# Mutations in a nanobody against a streptococcal MarR-type protein

The target was an HTH marR-type domain-containing protein from Streptococcus.

Target sequence: MSQVIGDLRELIHQIEQISDEIAKKYDVEHLAGPQGYVLVFLAKHQNQEIFVKDIEKQLRISKSVASHLVKRMVKNGFINVMPSQVDKRYKQVVLAQVGRDKLPLLRECRKDIEHYFLKEITKEELLTAKKVIEQLKQNMLTYKGDNDA

Starting nanobody sequence, numbered sequentially: QVQLQESGGGLVQPGGSLRLSCAASGFTVSSYPMSWVRQAPEKGLEWVSTIFGYGGSTYYKDSVKGRFTVSRDNAKNTLYLQMNSLKPEDAAQYYCARGALYKSDEKRIQKALRGQGTQVTVSS

Predicted complex (target, then binder):
């Protein structure tokens, strides 16, 4: 029982570590995590103005976390912040050219990461693992503790 | 101990073809994104093409699309650039580089591990 939980913690840590290493090979350092998700989100919505609030909703993060994330992405040169053309009191977030150029690299990086992690795993084994993960998520969602006692 | 060795350059007429080779040692080419870059006389290094690790997706500078093909032979640990319909503006020292140098500027290209290069000359 505790051996399985310990193994899952170690696996998650190794996935993050290896994904960061692969991201460096692909020149997408910093984009293996939330900054990459924002970059892809902006790319999919280039036909509308995107605000920090939209990033909050998309990533399901707080305003403070989203604001710091945007600040880091500006510092890294991936995005710019500029006044809304509809209401100058608000600031939209847009892709910078450096960020736009990273998108093909990030897509290839994610293919490589997935290929590496799933090598020698059959489709049937993967589906079984998915079912186990979904059951674990359901078990955790139904936990209520002893607050009613 | 990581080394790259380019070969296959030479003199060709406009419209001609060359195939460049890049032999790698000390690492596996299929585990890294690999790029071709070039430097013409009195110009900076510029990106030409990139091939990515798994999947083998390829990307090209606009001016060489349809004329150049990047590929690799994993058994020989070798990267190739097939250059067709060569133009005088393609004349340059060509280098293979380890890295995803897609649309990179010269500063980033200069930091990449690359070989000694091979000269391509296009003249009538």
């Amino acid at each position: 029982m505790s051996q399985v939980i310990g193994d899952l913690r170690e696996l998650i840590h190794q996935i993050e570590q290896i994904s960061d290493e692969i991201a460096k090979k692909y020149d997408v350092e910093h984009l293996a995590g939330p900054q990459g998700y924002v970059l892809v989100f902006l790319a999919k919505h280039q036909n509308q103005e995107i605000f920090v609030k939209d990033i909050e909703k998309q990533l399901r993060i707080s305003k403070s976390v989203a604001s710091h994330l945007v600040k880091r992405m500006v510092k890294n040169g991936f995005i710019n912040v500029m006044p809304s053309q509809v209401d100058k009191r608000y600031k939209q977030v847009v892709l910078a050219q450096v960020g736009r150029d990273k998108l093909p690299l990030l897509r290839e990086c994610r293919k490589d990461i997935e290929h590496y992690f799933l090598k020698e795993i059959t489709k049937e084994e993967l589906l079984t693992a998915k079912k186990v993960i979904e059951q674990l998520k359901q078990n955790m969602l139904t936990y209520k503790g002893d607050n009613d006692a | 101990q990581v080394q790259l060795q380019e070969s296959g350059g030479g003199l060709v007429q406009p419209g001609g073809s060359l195939r460049l080779s890049c032999a790698a040692s000390g690492f596996t080419v299929s585990s890294y994104p690999m790029s071709w870059v070039r430097q013409a006389p009195e110009k900076g290094l510029e990106w030409v093409s990139t091939i990515f690790g798994y999947g083998g997706s390829t990307y090209y500078k606009d001016s060489v699309k349809g004329r150049f093909t990047v590929s690799r032979d994993n058994a020989k640990n070798t990267l190739y650039l097939q250059m067709n319909s060569l133009k005088p503006e393609d004349a340059a020292q060509y280098y293979c580089a380890r890295g995803a140098l897609y649309k990179s500027d010269e500063k980033r290209i200069q930091k990449a591990l690359r070989g000694q290069g091979t000269q391509v000359t296009v003249s009538s």

All structures and binding effects described here were predicted by computation, and none was measured experimentally.

## Y to W at position 59

In the binder's CDR2, Y59 lay against target P104 and E108 and hydrogen-bonded to R107 and E108. With W in its place, the binder was predicted to bind better, and this variant became the incumbent, the best design so far.

W59 gave up those hydrogen bonds but reached target L105 as well as P104 and E108, so the larger ring probably covered this partly nonpolar patch more fully. Elsewhere, the backbones of binder G53 and G55 bonded to target D112, and binder Y54 met target Y116. Binder A100 and Y102 lost contact with target Y26 and P104, respectively.

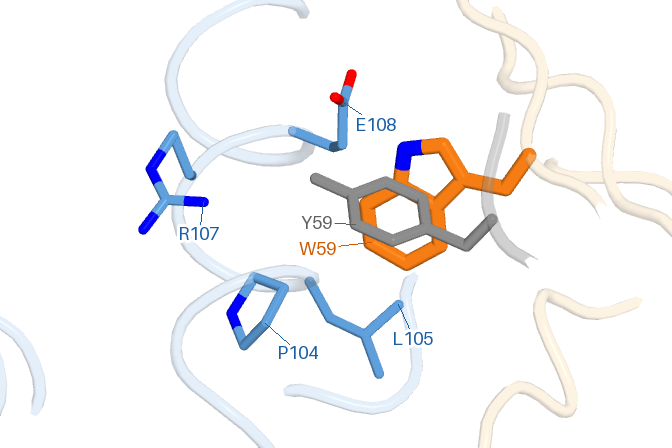
Y (gray) to W (orange) at position 59, with target P104, L105, R107 and E108 in blue. In every panel, a dashed line is a polar contact in that particular model; only those that persist from model to model count as bonds in the text.

## Y to F at position 32

Binder Y32, in CDR1, rested against target K25. In the model, F left the binder no better or worse at binding, and it was not kept. F32 made the same contact, suggesting that the hydroxyl contributed little.

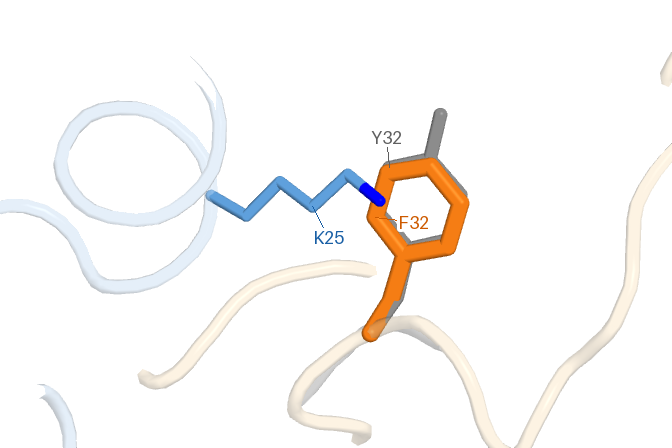
Y to F at position 32, with target K25.

## D to S at position 105 and R to N at position 108

In CDR3, binder D105 had no lasting target contact, while binder R108 formed a salt bridge with target D27 and lay near the positive target K102. The pair was expected to leave binding as it was, and the incumbent stood.

Neither new residue engaged the target consistently. Relief of repulsion from K102 may have offset the lost salt bridge.

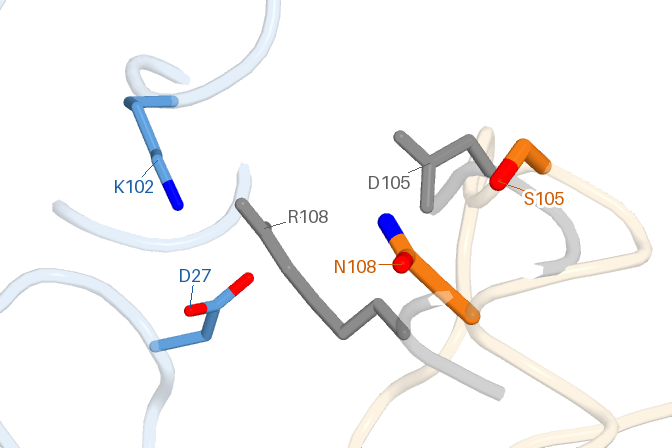
R to N at position 108 and D to S at position 105, with target D27 and K102.

## Y to R at position 102 and R to P at position 108

Binder Y102, also in CDR3, touched target L105, and binder R108 paired with target D27. For predicted binding, the two mutations together were neutral, and neither was adopted.

R102 only grazed target P104, P108 made no stable contact, and binder S31 gained a hydrogen bond to target K25. The salt bridge again seemed dispensable when an uncharged residue took its place.

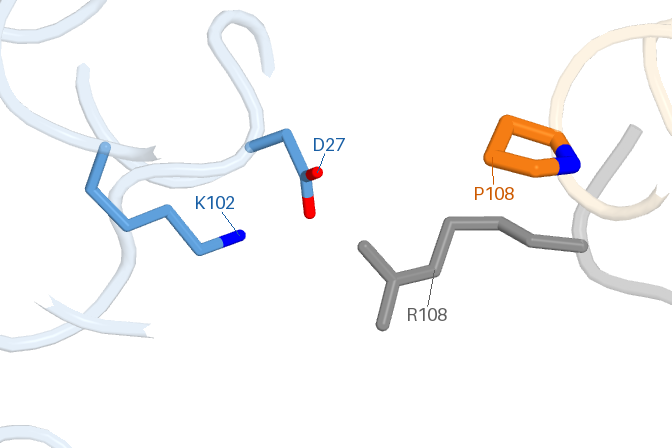
R to P at position 108, with target D27 and K102.

## Y to Q at position 32 and P to L at position 33

Both CDR1 residues contacted target K25, and P33 also met target Y26. In predicted binding, these mutations made the binder far inferior to the incumbent, and they were dropped.

The complex could not be modelled reliably. Losing the aromatic ring, the compact and rigid proline, or both may have disturbed the loop's fit.

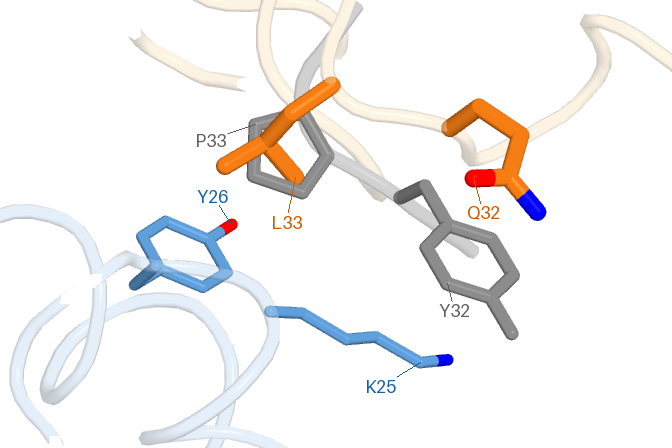
P to L at position 33 and Y to Q at position 32, with target K25 and Y26.

## F to W at position 52 and Y to N at position 102

Binder F52, in CDR2, sat among target Y26, L105 and E108, and binder Y102 also touched L105. The mutations appeared to impair modelled binding severely, so the incumbent remained.

No dependable binding geometry emerged. Because position 102 had tolerated another replacement, crowding by W52 seemed the likelier cause, although it was not tested alone.

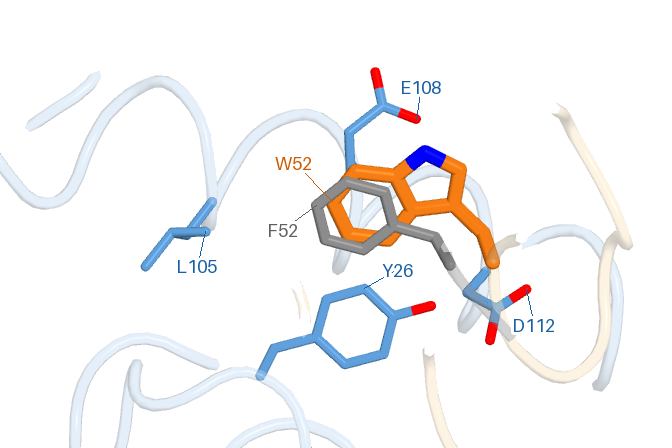
F to W at position 52, with target Y26, L105, E108 and D112.

## Y to R at position 102

This variant replaced only the binder's Y102 ring, which lay against target L105. With R there, predicted binding was about the same, and the mutation was not retained.

R102 kept the L105 contact and hydrogen-bonded to the backbone of target D101, while binder S31 gained a bond to target K25. Such polar contacts may do little more than replace bonds to water.

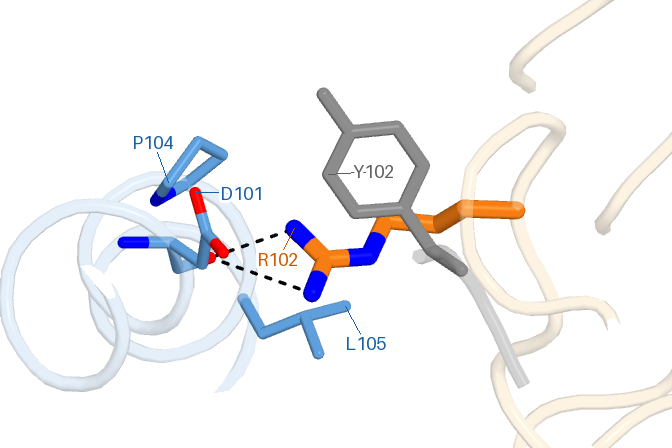
Y to R at position 102, with target D101, P104 and L105.

## Y to W at position 32 and R to K at position 108

Binder Y32 leaned on target K25, while binder R108 both lay against target D27 and formed a salt bridge with it. In the model, the pair left the binder better at binding, and both mutations joined W59 in the incumbent.

W32 still contacted K25, and binder S31 gained a hydrogen bond to that lysine. K108 kept the salt bridge, with less packing, and remained near target K102. A broader ring may have suited the hydrocarbon stem of K25, but the gain could not be assigned to either mutation.

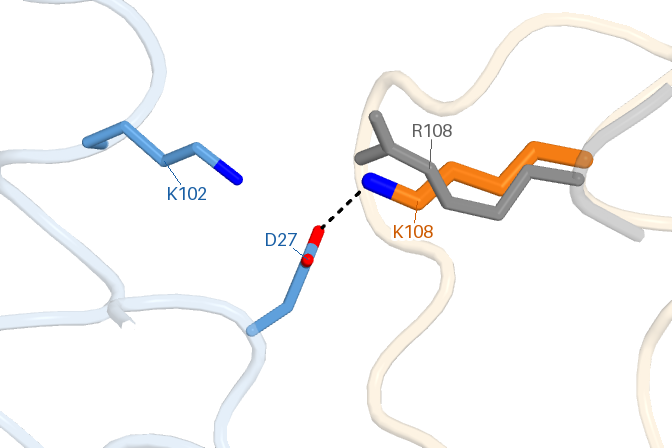
R to K at position 108, with target D27 and K102.

## P to F at position 33

Binder P33 fitted against target K25 and Y26. The mutation was expected to weaken binding greatly and was rejected.

The variant could not be placed on the target with confidence. As with the earlier variant containing L33, a larger side chain may not have fitted, or the loop may have needed proline's rigidity.

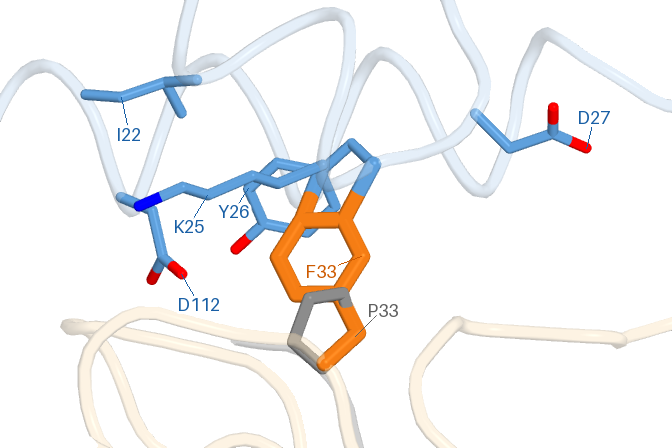
P to F at position 33, with target I22, K25, Y26, D27 and D112.

## W to Y at position 32 and G to V at position 53

Binder W32 touched target K25, and the backbone of G53, in CDR2, hydrogen-bonded to target Y26 and D112. The combination was neutral for computed binding, leaving the incumbent unchanged.

Y32 still met K25, while V53 traded the backbone bonds for packing against D112. Binder S31, Y54 and G55 lost contacts, whereas binder Y102 and K108 settled against target L105 and D27, respectively. These changes may have roughly cancelled.

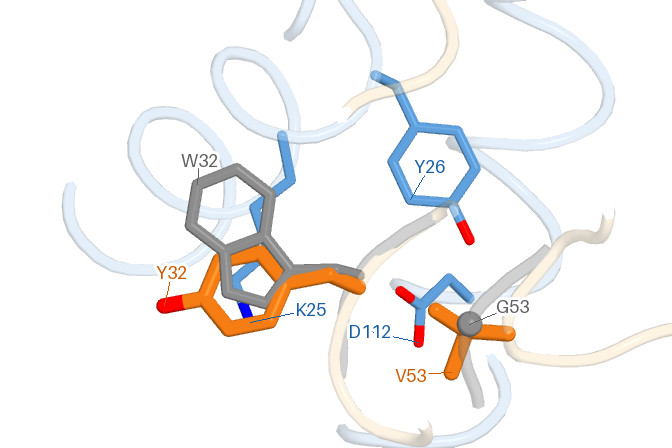
G to V at position 53 and W to Y at position 32, with target K25, Y26 and D112.

## F to Y at position 52 and Y to K at position 54

Binder F52 contacted target Y26, L105 and E108. Its CDR2 neighbour Y54 lay along target D112, H115 and Y116, with backbone hydrogen bonds to the first two. In predicted binding, the variant was inferior to the incumbent and was discarded.

Y52 kept the same partners. K54 lost the Y116 contact and the H115 bond, and formed no salt bridge with D112. Binder S31, G53 and G55 also lost hydrogen bonds, although Y102 and K108 gained packing. Either poorer coverage by K54 or an ill-placed hydroxyl on Y52 could have been responsible.

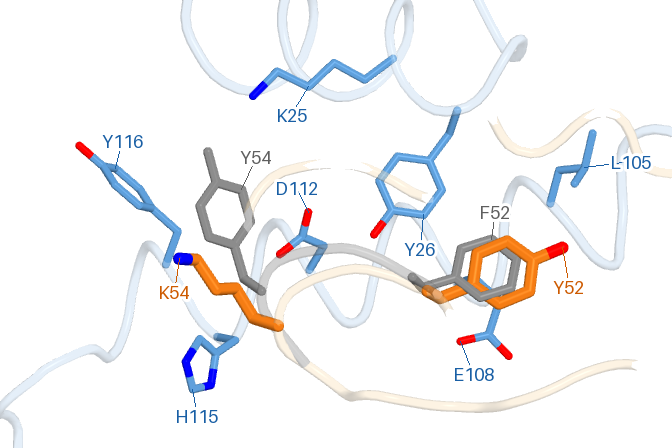
Y to K at position 54 and F to Y at position 52, with target K25, Y26, L105, E108, D112, H115 and Y116.

## W to Y at position 59

In the incumbent, W59 covered target P104, L105 and E108 and by now also hydrogen-bonded to E108. The reversion appeared to impair predicted binding sharply, so W59 stayed.

Y59 held on to E108 alone, supporting the inference that nonpolar contact with P104 and L105 was what favored tryptophan.

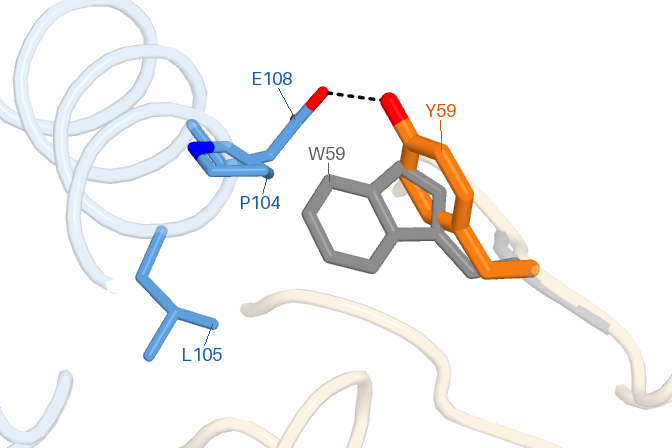
W to Y at position 59, with target P104, L105 and E108.

## K to D at position 108

Binder K108 formed a salt bridge with target D27, close to target K102. With D in place, the binder was predicted to bind far worse, and K108 was retained.

No trustworthy complex was obtained. Since variants with uncharged N or P had been tolerated, repulsion from D27 was a likelier explanation than loss of the salt bridge alone.

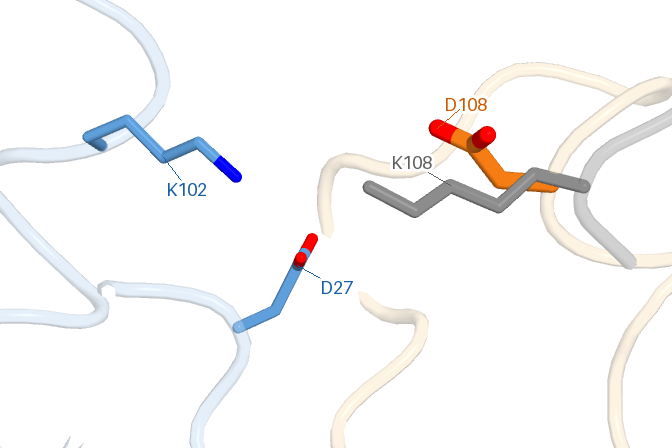
K to D at position 108, laid onto the earlier design's pose, with target D27 and K102.

## W to Q at position 32 and S to W at position 57

Binder W32 rested on target K25, and S57, in CDR2, hydrogen-bonded to target E108 and K111. For modelled binding, the pair was highly detrimental, and it was not carried forward.

The new contacts could not be resolved. Both variants containing Q32 fared badly, but each carried another mutation, and here a bulky ring at a small polar site was also a plausible cause.

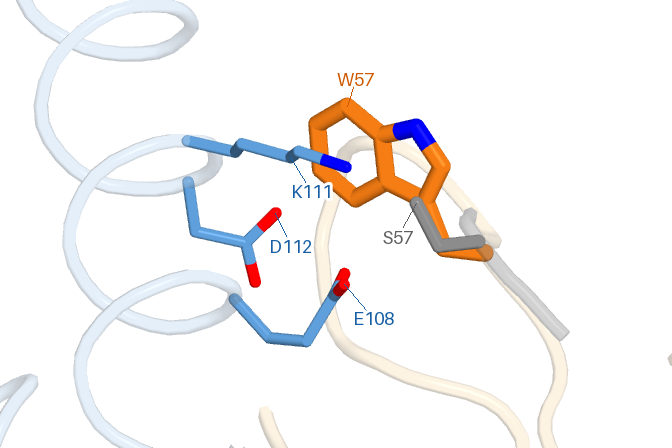
S to W at position 57, with target E108, K111 and D112.

## Y to R at position 54

Binder Y54 lay along the target helix bearing D112, H115 and Y116. In predicted binding, R made the variant superior to the incumbent, which it replaced.

R54 kept contact with all three residues and added a salt bridge to D112, although the backbone bond to H115 and those from binder G53 and G55 to D112 were lost. Arginine probably combined charge pairing with enough reach to meet Y116, neither of which K54 had achieved.

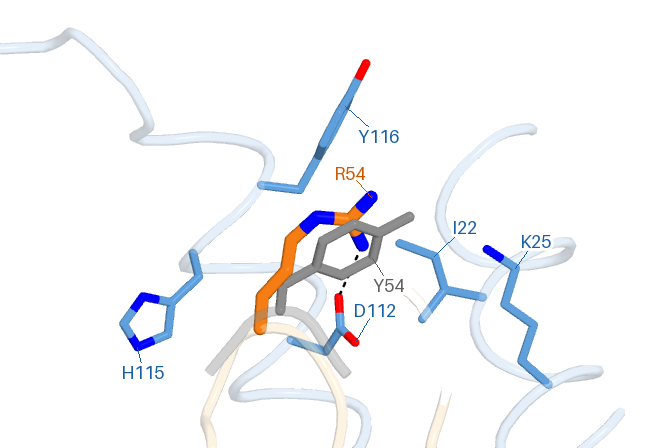
Y to R at position 54, with target I22, K25, D112, H115 and Y116.

## Final design and target preferences

The best design carried W32, R54, W59 and K108. It was predicted to bind far better than the starting nanobody, with a confidently modelled interface.

Final sequence: QVQLQESGGGLVQPGGSLRLSCAASGFTVSSWPMSWVRQAPEKGLEWVSTIFGRGGSTWYKDSVKGRFTVSRDNAKNTLYLQMNSLKPEDAAQYYCARGALYKSDEKKIQKALRGQGTQVTVSS

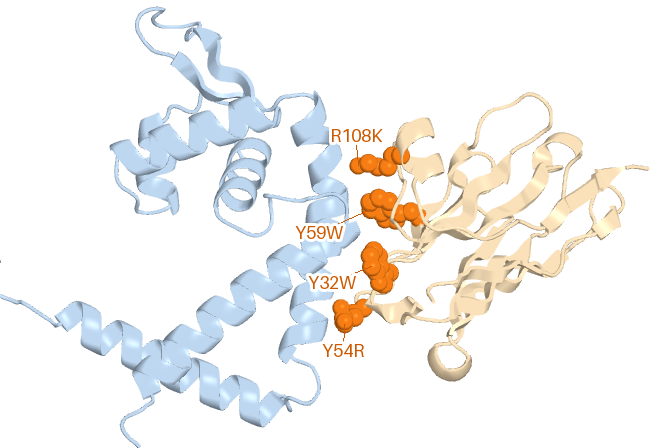
The final complex, with the target in pale blue, the binder in pale orange and side chains that differ from the start as orange spheres.

The predictions favored an interface carried mainly by CDR2 and CDR1. In CDR2, they favored W59 over target P104 and L105, and the long, positive R54 along target D112, H115 and Y116. The best design also retained F52 against target Y26, L105 and E108, and the small, polar S57 beside E108. In CDR1, they favored P33 against target K25 and Y26, and probably an aromatic residue at position 32. CDR3 was more permissive, accepting Y or R at position 102 and a positive or uncharged residue at position 108.

The predictions argued against a negative charge facing target D27, a bulky replacement for binder P33, and a return to Y at position 59. W at position 52 or 57, Q at position 32, and Y52 with K54 were also disfavored, though only on the evidence of paired mutations.